Engineer: What is the target?

Analyst: It is a putative beta-lactamase-inhibitor-like, PepSY-like domain-containing protein from Flammeovirga, possibly just one domain of it. All structures and outcomes here are computed, and none has been checked by experiment.

Engineer: The target sequence is: MNNFTKIFFALISSLLFASCQVEKPSIVIQSNLERHFPEAKDIVWELEGDEWEAEFTMHGIDCEVEYSKNGDWVETELSLDENQVPENIINAVEKEGDFDIAETEVTITAEVIIYGVLVKQDDKEKVIYISEAGIILEIEELA

The starting design, a 65-residue minibinder, is: MTKEEQDEFNKIFILGLREAPKKDISPQKVFDAYEKPKKEDDPEGYIKALEKLGIDVEELKKKVK

Computed backbone of the complex, before any changes:
């Protein structure tokens, strides 16, 4: 499971006392992030499965970047503002139904680009997963 | 920038973020290139910046149609 659904679930981690997850990755991984994003600041690291996730903001865009334990880039996730969402993605959502778009996240890997669009309709929330070509891949009902 | 130019600009930004790590190019430079044309309304400058980084924008444009 990628981190695609992470934006749609609020985590109350500040009340957790799981001290064993406070570690940072190896110097190799940290150095790779610094080389990739030399201006990144206030980086929050999390180990998720076998992958390390760096969370930070770049030019006002919330980013999550995952590395394998070997230091290889695995994926980049962005929280997009409305004006940054490609028109074909918005069109696909509008063709599917009469929704209010709340948030959009894009997941970028070497192989695929997938948009996750959180929508609201009649007090229910759904995530519509859309390929970069604008093809709906899955609809997940949350509430 | 026109709506069509902005849309192409956004799609190329996302595709650039996929291509940069494959070529061992700093993805931050793709962010930097994206921010500058937005402030100066210069989509052609953005494309030139990506090409200078070694990203094949002509191939990416074929995918954003």
């Amino acid at each position: 499971m990628n981190n695609f659904t992470k934006i749609f679930f609020a985590l109350i981690s500040s009340l957790l006392f799981a001290s064993c997850q406070v570690e940072k990755p190896s110097i190799v991984i940290q150095s790779n992030l610094e080389r990739h994003f030399p201006e990144a600041k206030d980086i929050v690291w999390e180990l998720e499965g076998d992958e390390w996730e760096a969370e930070f903001t770049m030019h006002g865009i919330d980013c999550e970047v995952e590395y394998s334990k070997n230091g290889d880039w695995v994926e980049t996730e962005l929280s997009l503002d409305e004006n940054q969402v490609p028109e074909n993605i918005i069109n696909a959502v509008e063709k599917e139904g009469d929704f209010d778009i709340a948030e959009t996240e894009v997941t970028i890997t070497a192989e695929v680009i997938i948009y996750g669009v959180l929508v609201k309709q009649d007090d229910k929330e759904k995530v519509i997963y859309i390929s970069e070509a604008g093809i709906i891949l899955e609809i997940e009902e949350l509430a | 920038m026109t709506k069509e130019e902005q849309d192409e600009f956004n799609k190329i930004f996302i595709l650039g973020l996929r291509e940069a790590p494959k070529k061992d190019i700093s993805p931050q430079k793709v962010f930097d290139a994206y921010e500058k044309p937005k402030k100066e309304d210069d989509p052609e400058g953005y494309i030139k910046a990506l090409e200078k980084l070694g990203i094949d924008v002509e191939e990416l444009k074929k995918k954003v149609k």

Where does it sit?

Analyst: Its first two helices lie across a largely hydrophobic face of the target's strands, including Ile61, Leu78, Ile108 and Ile113. The target's Arg35 to Glu39 border one side and its Asn83 to Glu87 another. Changes are named by binder position, and each mutant is compared with the baseline, the best design so far.

Engineer: Is Pro21Phe expected to increase affinity for the target?

Analyst: Yes, an increase is expected, and this becomes the baseline. Pro21, in helix 1, touches only the target's Trp73. Phenylalanine also reaches His36, Phe37, Val65 and Thr76, so its broad ring probably fills an aromatic-lined space that proline leaves open. The binder's Asp24 gains a hydrogen bond to the target's His36, though its Arg18 loses a salt bridge to Glu132.

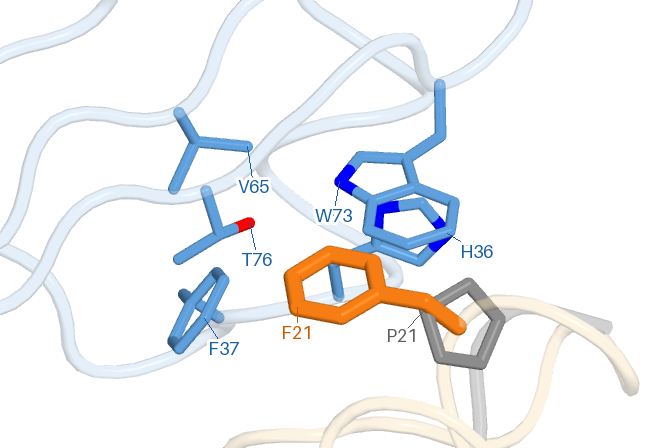
Pro21Phe, with the old side chain in gray, the new one in orange and the target's His36, Phe37, Val65, Trp73 and Thr76 in blue. The close-ups each come from a single predicted structure, whose polar contacts are dashed; some don't hold up in repeat predictions, and the text doesn't count them.

Engineer: Are Phe21Tyr and Pro27Phe together likely to strengthen binding?

Analyst: No, they probably weaken it. Tyr21 keeps the target's Trp73 and touches Ala110, but leaves His36, Phe37, Val65 and Thr76. Phe27, in helix 2, keeps proline's contacts with His36 and Phe37, adding Trp73 and a backbone hydrogen bond to His36. The rings may compete for space, but this pair cannot separate their effects.

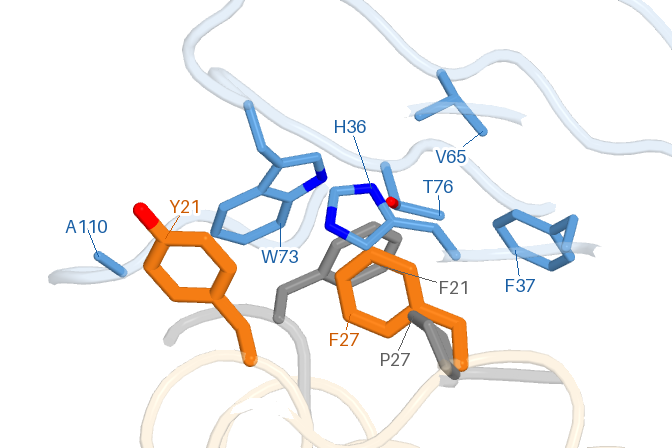
Phe21Tyr and Pro27Phe beside the target's His36, Phe37, Val65, Trp73, Thr76 and Ala110.

Engineer: What do Glu35Phe and Glu51Lys predict for target engagement?

Analyst: Probably no change, so the baseline stays. The binder's Glu35, in helix 2, rests against the target's His59 and hydrogen-bonds to it. Phenylalanine trades that bond for nonpolar contact with Ile61, plausibly an even exchange. Position 51, in helix 3, has no lasting target contact with either charge.

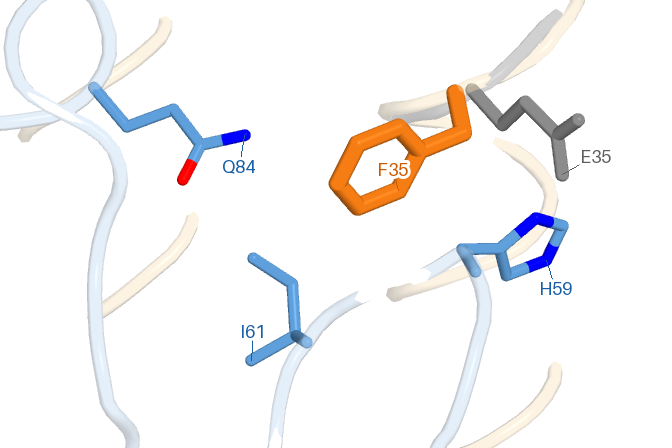
Glu35Phe near the target's His59, Ile61 and Gln84.

Engineer: How does predicted affinity respond to Phe31Met?

Analyst: It holds steady, and Phe31 stays. That ring, in helix 2, sits against the target's Phe37, Met58, Ile61, Cys63 and Leu78. Methionine keeps all but Leu78, which the binder's Leu17 now touches. A flexible hydrophobic chain seems an adequate substitute here.

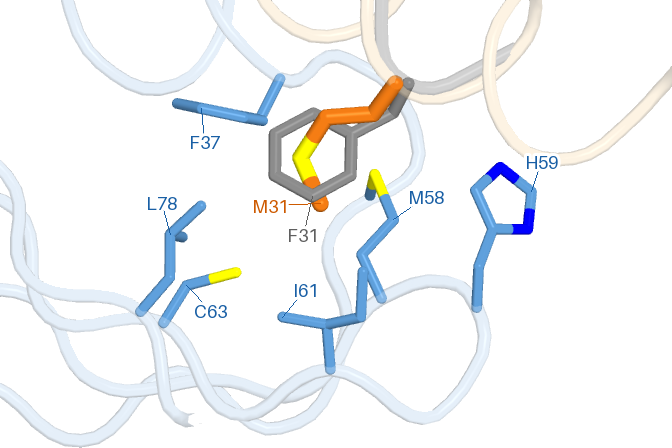
Phe31Met among the target's Phe37, Met58, His59, Ile61, Cys63 and Leu78.

Engineer: Are Ser26Pro and Glu35Asn expected to increase affinity?

Analyst: No; no change is expected, and neither is kept. Ser26, in the loop between the first two helices, hydrogen-bonds to the backbone of the target's His36, whereas proline only grazes Arg35 and His36. Asn35 still lies against the target's His59 but lacks glutamate's hydrogen bond. Neither bond appears essential.

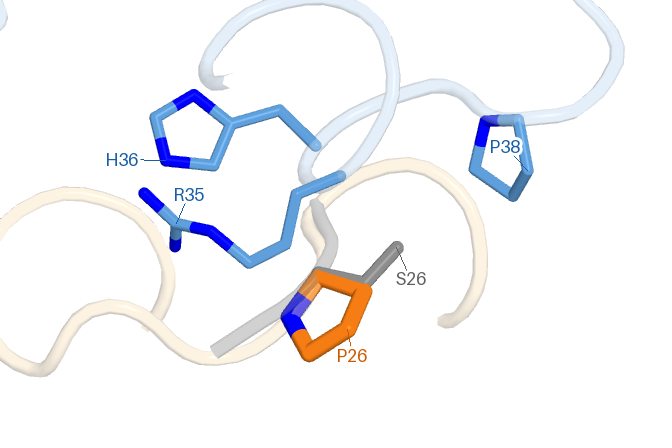
Ser26Pro beside the target's Arg35, His36 and Pro38.

Engineer: Is Asn10Ile with Phe21Met likely to strengthen binding?

Analyst: No, the pair probably weakens it. Ile10, in helix 1, still touches the target's Gln84, but its nonpolar side chain cannot replace asparagine's hydrogen bond to the Asn83 backbone. Met21 keeps the target's His36, Phe37 and Trp73 while losing Val65 and Thr76. Either loss could contribute.

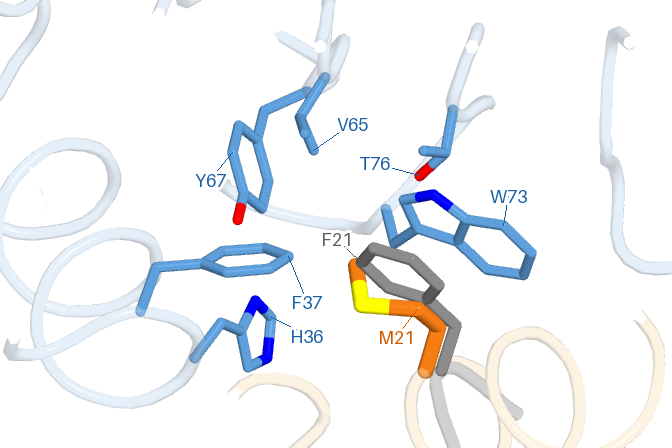
Phe21Met among the target's His36, Phe37, Val65, Tyr67, Trp73 and Thr76.

Engineer: What is the predicted consequence of Phe13Leu for engagement?

Analyst: Probably weaker engagement. Phe13 extends from helix 1 to the target's Ile61 and Leu78, while leucine only brushes Ile61. Both side chains are hydrophobic, so the shorter reach is the likely problem.

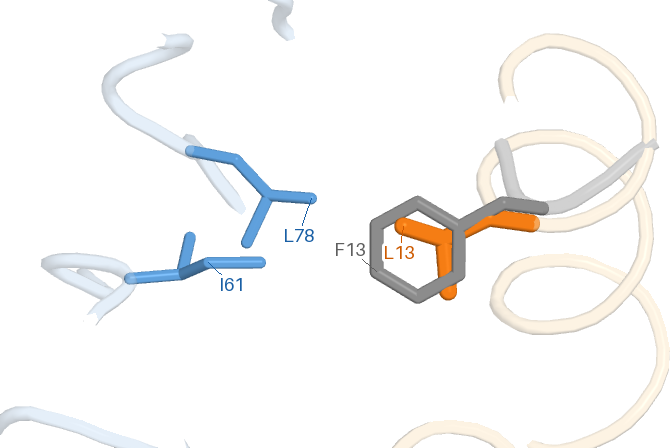
Phe13Leu facing the target's Ile61 and Leu78.

Engineer: What happens to predicted affinity with Glu35Phe alone?

Analyst: It holds steady, leaving the baseline as it is. The ring again gives up the hydrogen bond to the target's His59 and lies against His59 and Ile61. The binder's Phe31 gains His59 and its Tyr34 gains Gln84, while its Phe13 loses Leu78. These shifts appear to balance.

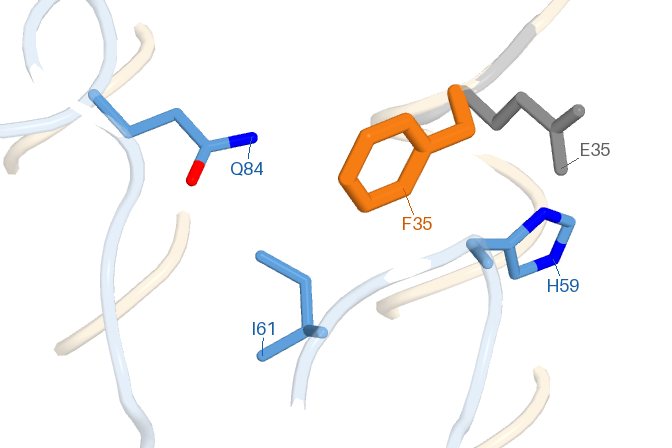
Glu35Phe with the target's His59, Ile61 and Gln84.

Engineer: Is Ser26Pro alone expected to increase affinity?

Analyst: No; no change is expected, so serine stays. The hydrogen bond to the backbone of the target's His36 disappears, and nothing shifts elsewhere to compensate. That bond probably contributes little, perhaps because water competes for it at the edge of the interface.

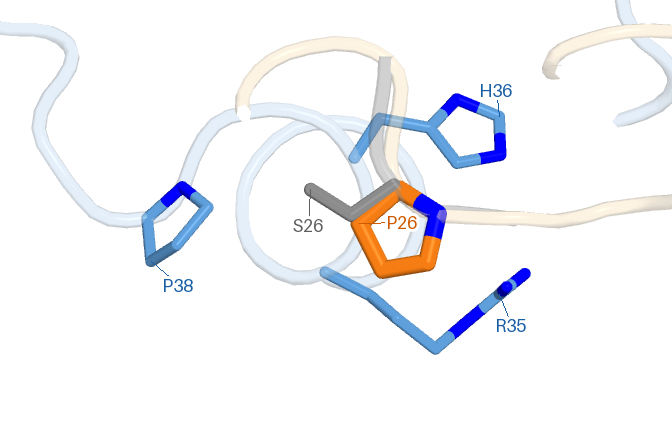
Ser26Pro next to the target's Arg35, His36 and Pro38.

Engineer: Is Phe31Glu likely to strengthen binding?

Analyst: No, it probably weakens it. Glutamate touches the target's Met58 and His59 but abandons Phe37, Ile61, Cys63 and Leu78, and the binder's Phe13 loses its partners too. Burying a charge among nonpolar groups is costly, which would explain why methionine is tolerated here and glutamate is not.

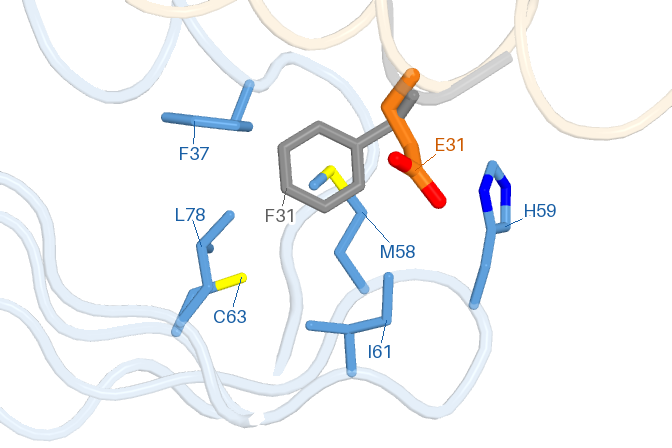
Phe31Glu among the target's Phe37, Met58, His59, Ile61, Cys63 and Leu78.

Engineer: What do Arg18His and Gln28Phe predict for engagement?

Analyst: Probably much weaker engagement. Arg18, in helix 1, stretches along the target's Ile108, Thr109, Ala110 and Ile113; the shorter histidine keeps only Ile113. Gln28, in helix 2, lies against the target's Phe37, Pro38, Glu39 and Met58, hydrogen-bonding to the His36 backbone and to both the backbone and side chain of Glu39. Phenylalanine loses all this and just skims His36. The binder also shifts position, and the blame cannot be divided between the changes.

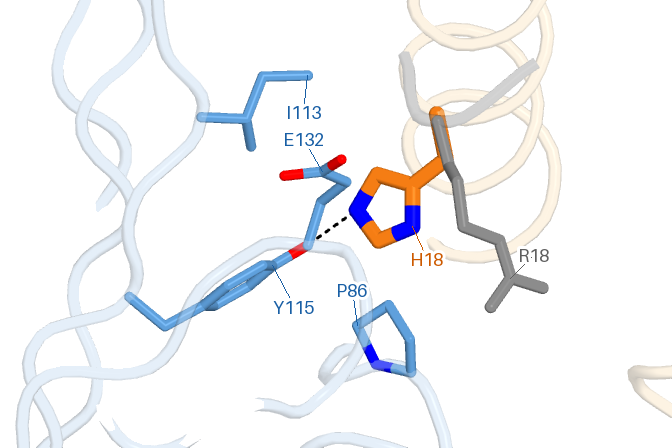
Arg18His, with the old binder laid onto the new pose, near the target's Pro86, Ile113, Tyr115 and Glu132.

Engineer: How does predicted affinity respond to Phe13Val with Phe21Met?

Analyst: It falls. Val13 has no stable target contact, consistent with a need for reach there. Met21 again misses the target's Val65 and Thr76, and the binder's Gln28 loses its hydrogen bonds to the His36 and Glu39 backbones. Shrinking both rings probably loosens the fit, though their separate shares are unknown.

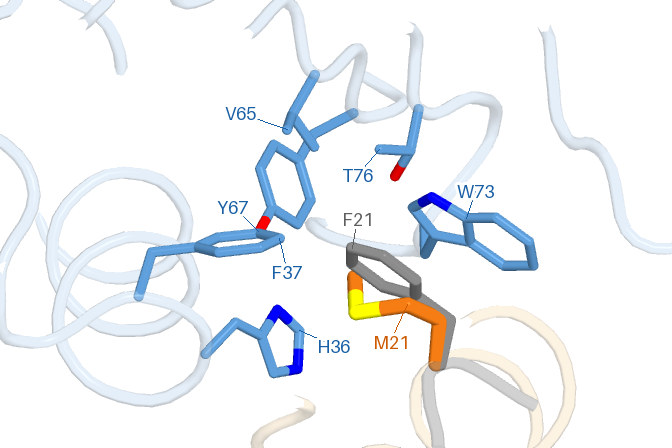
Phe21Met beside the target's His36, Phe37, Val65, Tyr67, Trp73 and Thr76.

Engineer: Are Asn10Pro and Pro27Asp expected to increase affinity?

Analyst: No; a large decrease is expected. Pro10 touches the target's Gln84 and Pro86 but loses the hydrogen bond to Asn83. Proline may also distort helix 1, where the binder's Asp7 loses its bond to the Glu87 backbone. Asp27 gains hydrogen bonds to the target's His36, yet puts a charge against Phe37, with which the binder's Gln28 loses contact. Either change could be responsible.

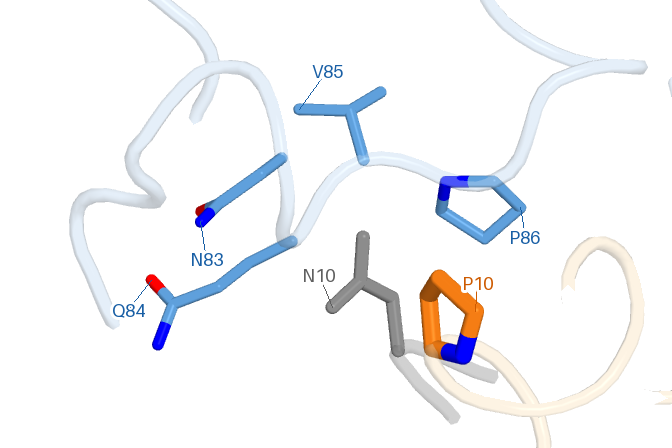
Asn10Pro beside the target's Asn83, Gln84, Val85 and Pro86.

Engineer: Is Glu35Phe with Pro37His likely to strengthen binding?

Analyst: Yes, likely, and by a large margin. This becomes the baseline, carrying both changes along with Phe21. Phe35 meets the target's His59 and Ile61 as before. Since that change alone is neutral, Pro37His makes the difference, though it may need Phe35 beside it. Neither proline nor histidine at binder position 37 has a lasting target contact, so the effect looks indirect. Removing proline may let helix 2 settle better, and the binder's neighbouring Lys38 does gain a hydrogen bond to the backbone of the target's Asn83.

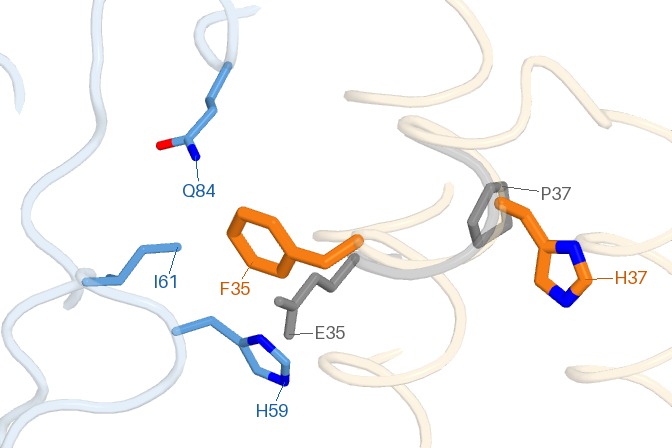
Glu35Phe and Pro37His, with the target's His59, Ile61 and Gln84.

Engineer: On that baseline, what does Phe21Tyr predict for engagement?

Analyst: Probably no change, so Phe21 stays. Tyrosine keeps the target's His36, Phe37, Trp73 and Thr76 and adds a hydrogen bond to Thr76, but loses Val65. The binder's Asp24 also loses its bond to His36. Tolerance of the hydroxyl casts suspicion on Pro27Phe in the earlier pair, although the baseline differs.

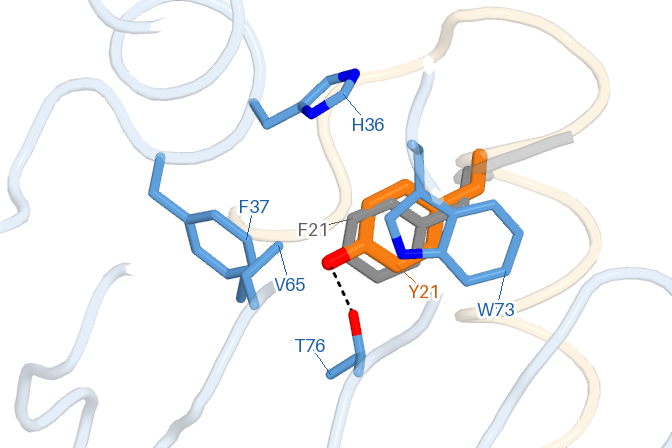
Phe21Tyr among the target's His36, Phe37, Val65, Trp73 and Thr76.

Engineer: What happens to predicted affinity with Lys22Ile and Phe31Met?

Analyst: It holds steady, and neither change is kept. Ile22, in helix 1, touches the target's Ala110 just as lysine does. Met31 keeps the target's Met58, His59 and Ile61 but loses Phe37, Cys63 and Leu78. The contacts do not explain why that costs so little, though methionine is also tolerated on its own.

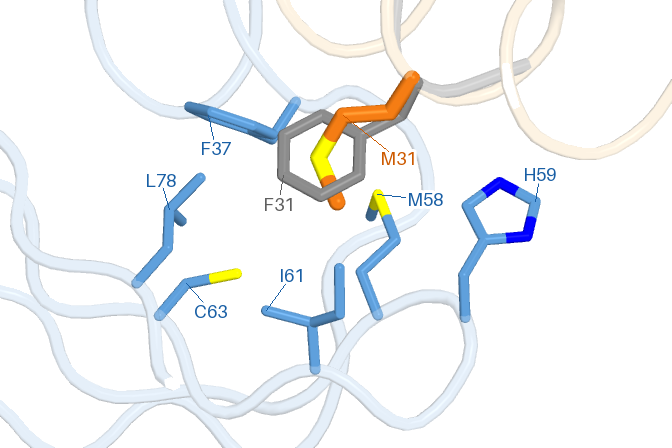
Phe31Met with the target's Phe37, Met58, His59, Ile61, Cys63 and Leu78.

Engineer: Which design is best overall?

Analyst: The one carrying Pro21Phe, Glu35Phe and Pro37His. It is predicted to bind far better than the start, with a confidently modelled interface.

Its sequence is: MTKEEQDEFNKIFILGLREAFKKDISPQKVFDAYFKHKKEDDPEGYIKALEKLGIDVEELKKKVK

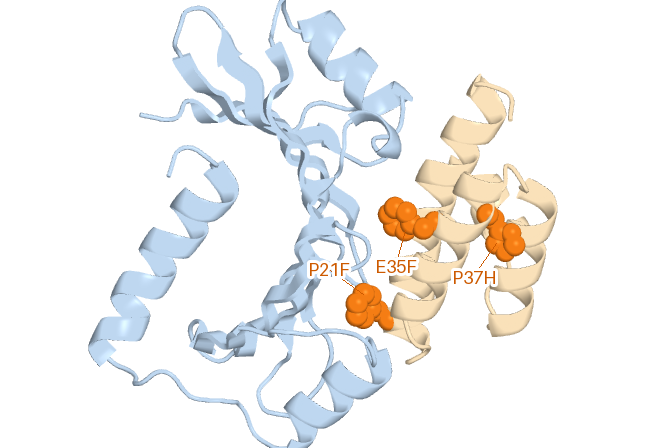
The whole final complex, with the target in pale blue, the binder in pale orange and the side chains that differ from the start as orange spheres.

Engineer: What does this target want from a binder?

Analyst: The predictions favor large hydrophobic side chains across its nonpolar face. Binder position 21 suits phenylalanine or tyrosine near the target's His36, Phe37 and Trp73. Position 13 prefers phenylalanine, reaching the target's Ile61, over smaller side chains. Position 31 accepts phenylalanine or methionine, but not glutamate. Helix 2 does better with histidine than proline at 37, at least alongside Phe35, while the changes tried at 22, 26 and 51 make little difference.

Around that core, the predictions favor keeping the binder's Asn10 and Gln28 for hydrogen bonds to the target's backbone, Arg18 for its reach along Ile108 to Ile113, and the compact Pro27, though that evidence comes only from paired changes. They argue against shrinking the rings at 13 and 21, placing charge against the target's hydrophobic patch, or putting proline in the middle of a contacting helix.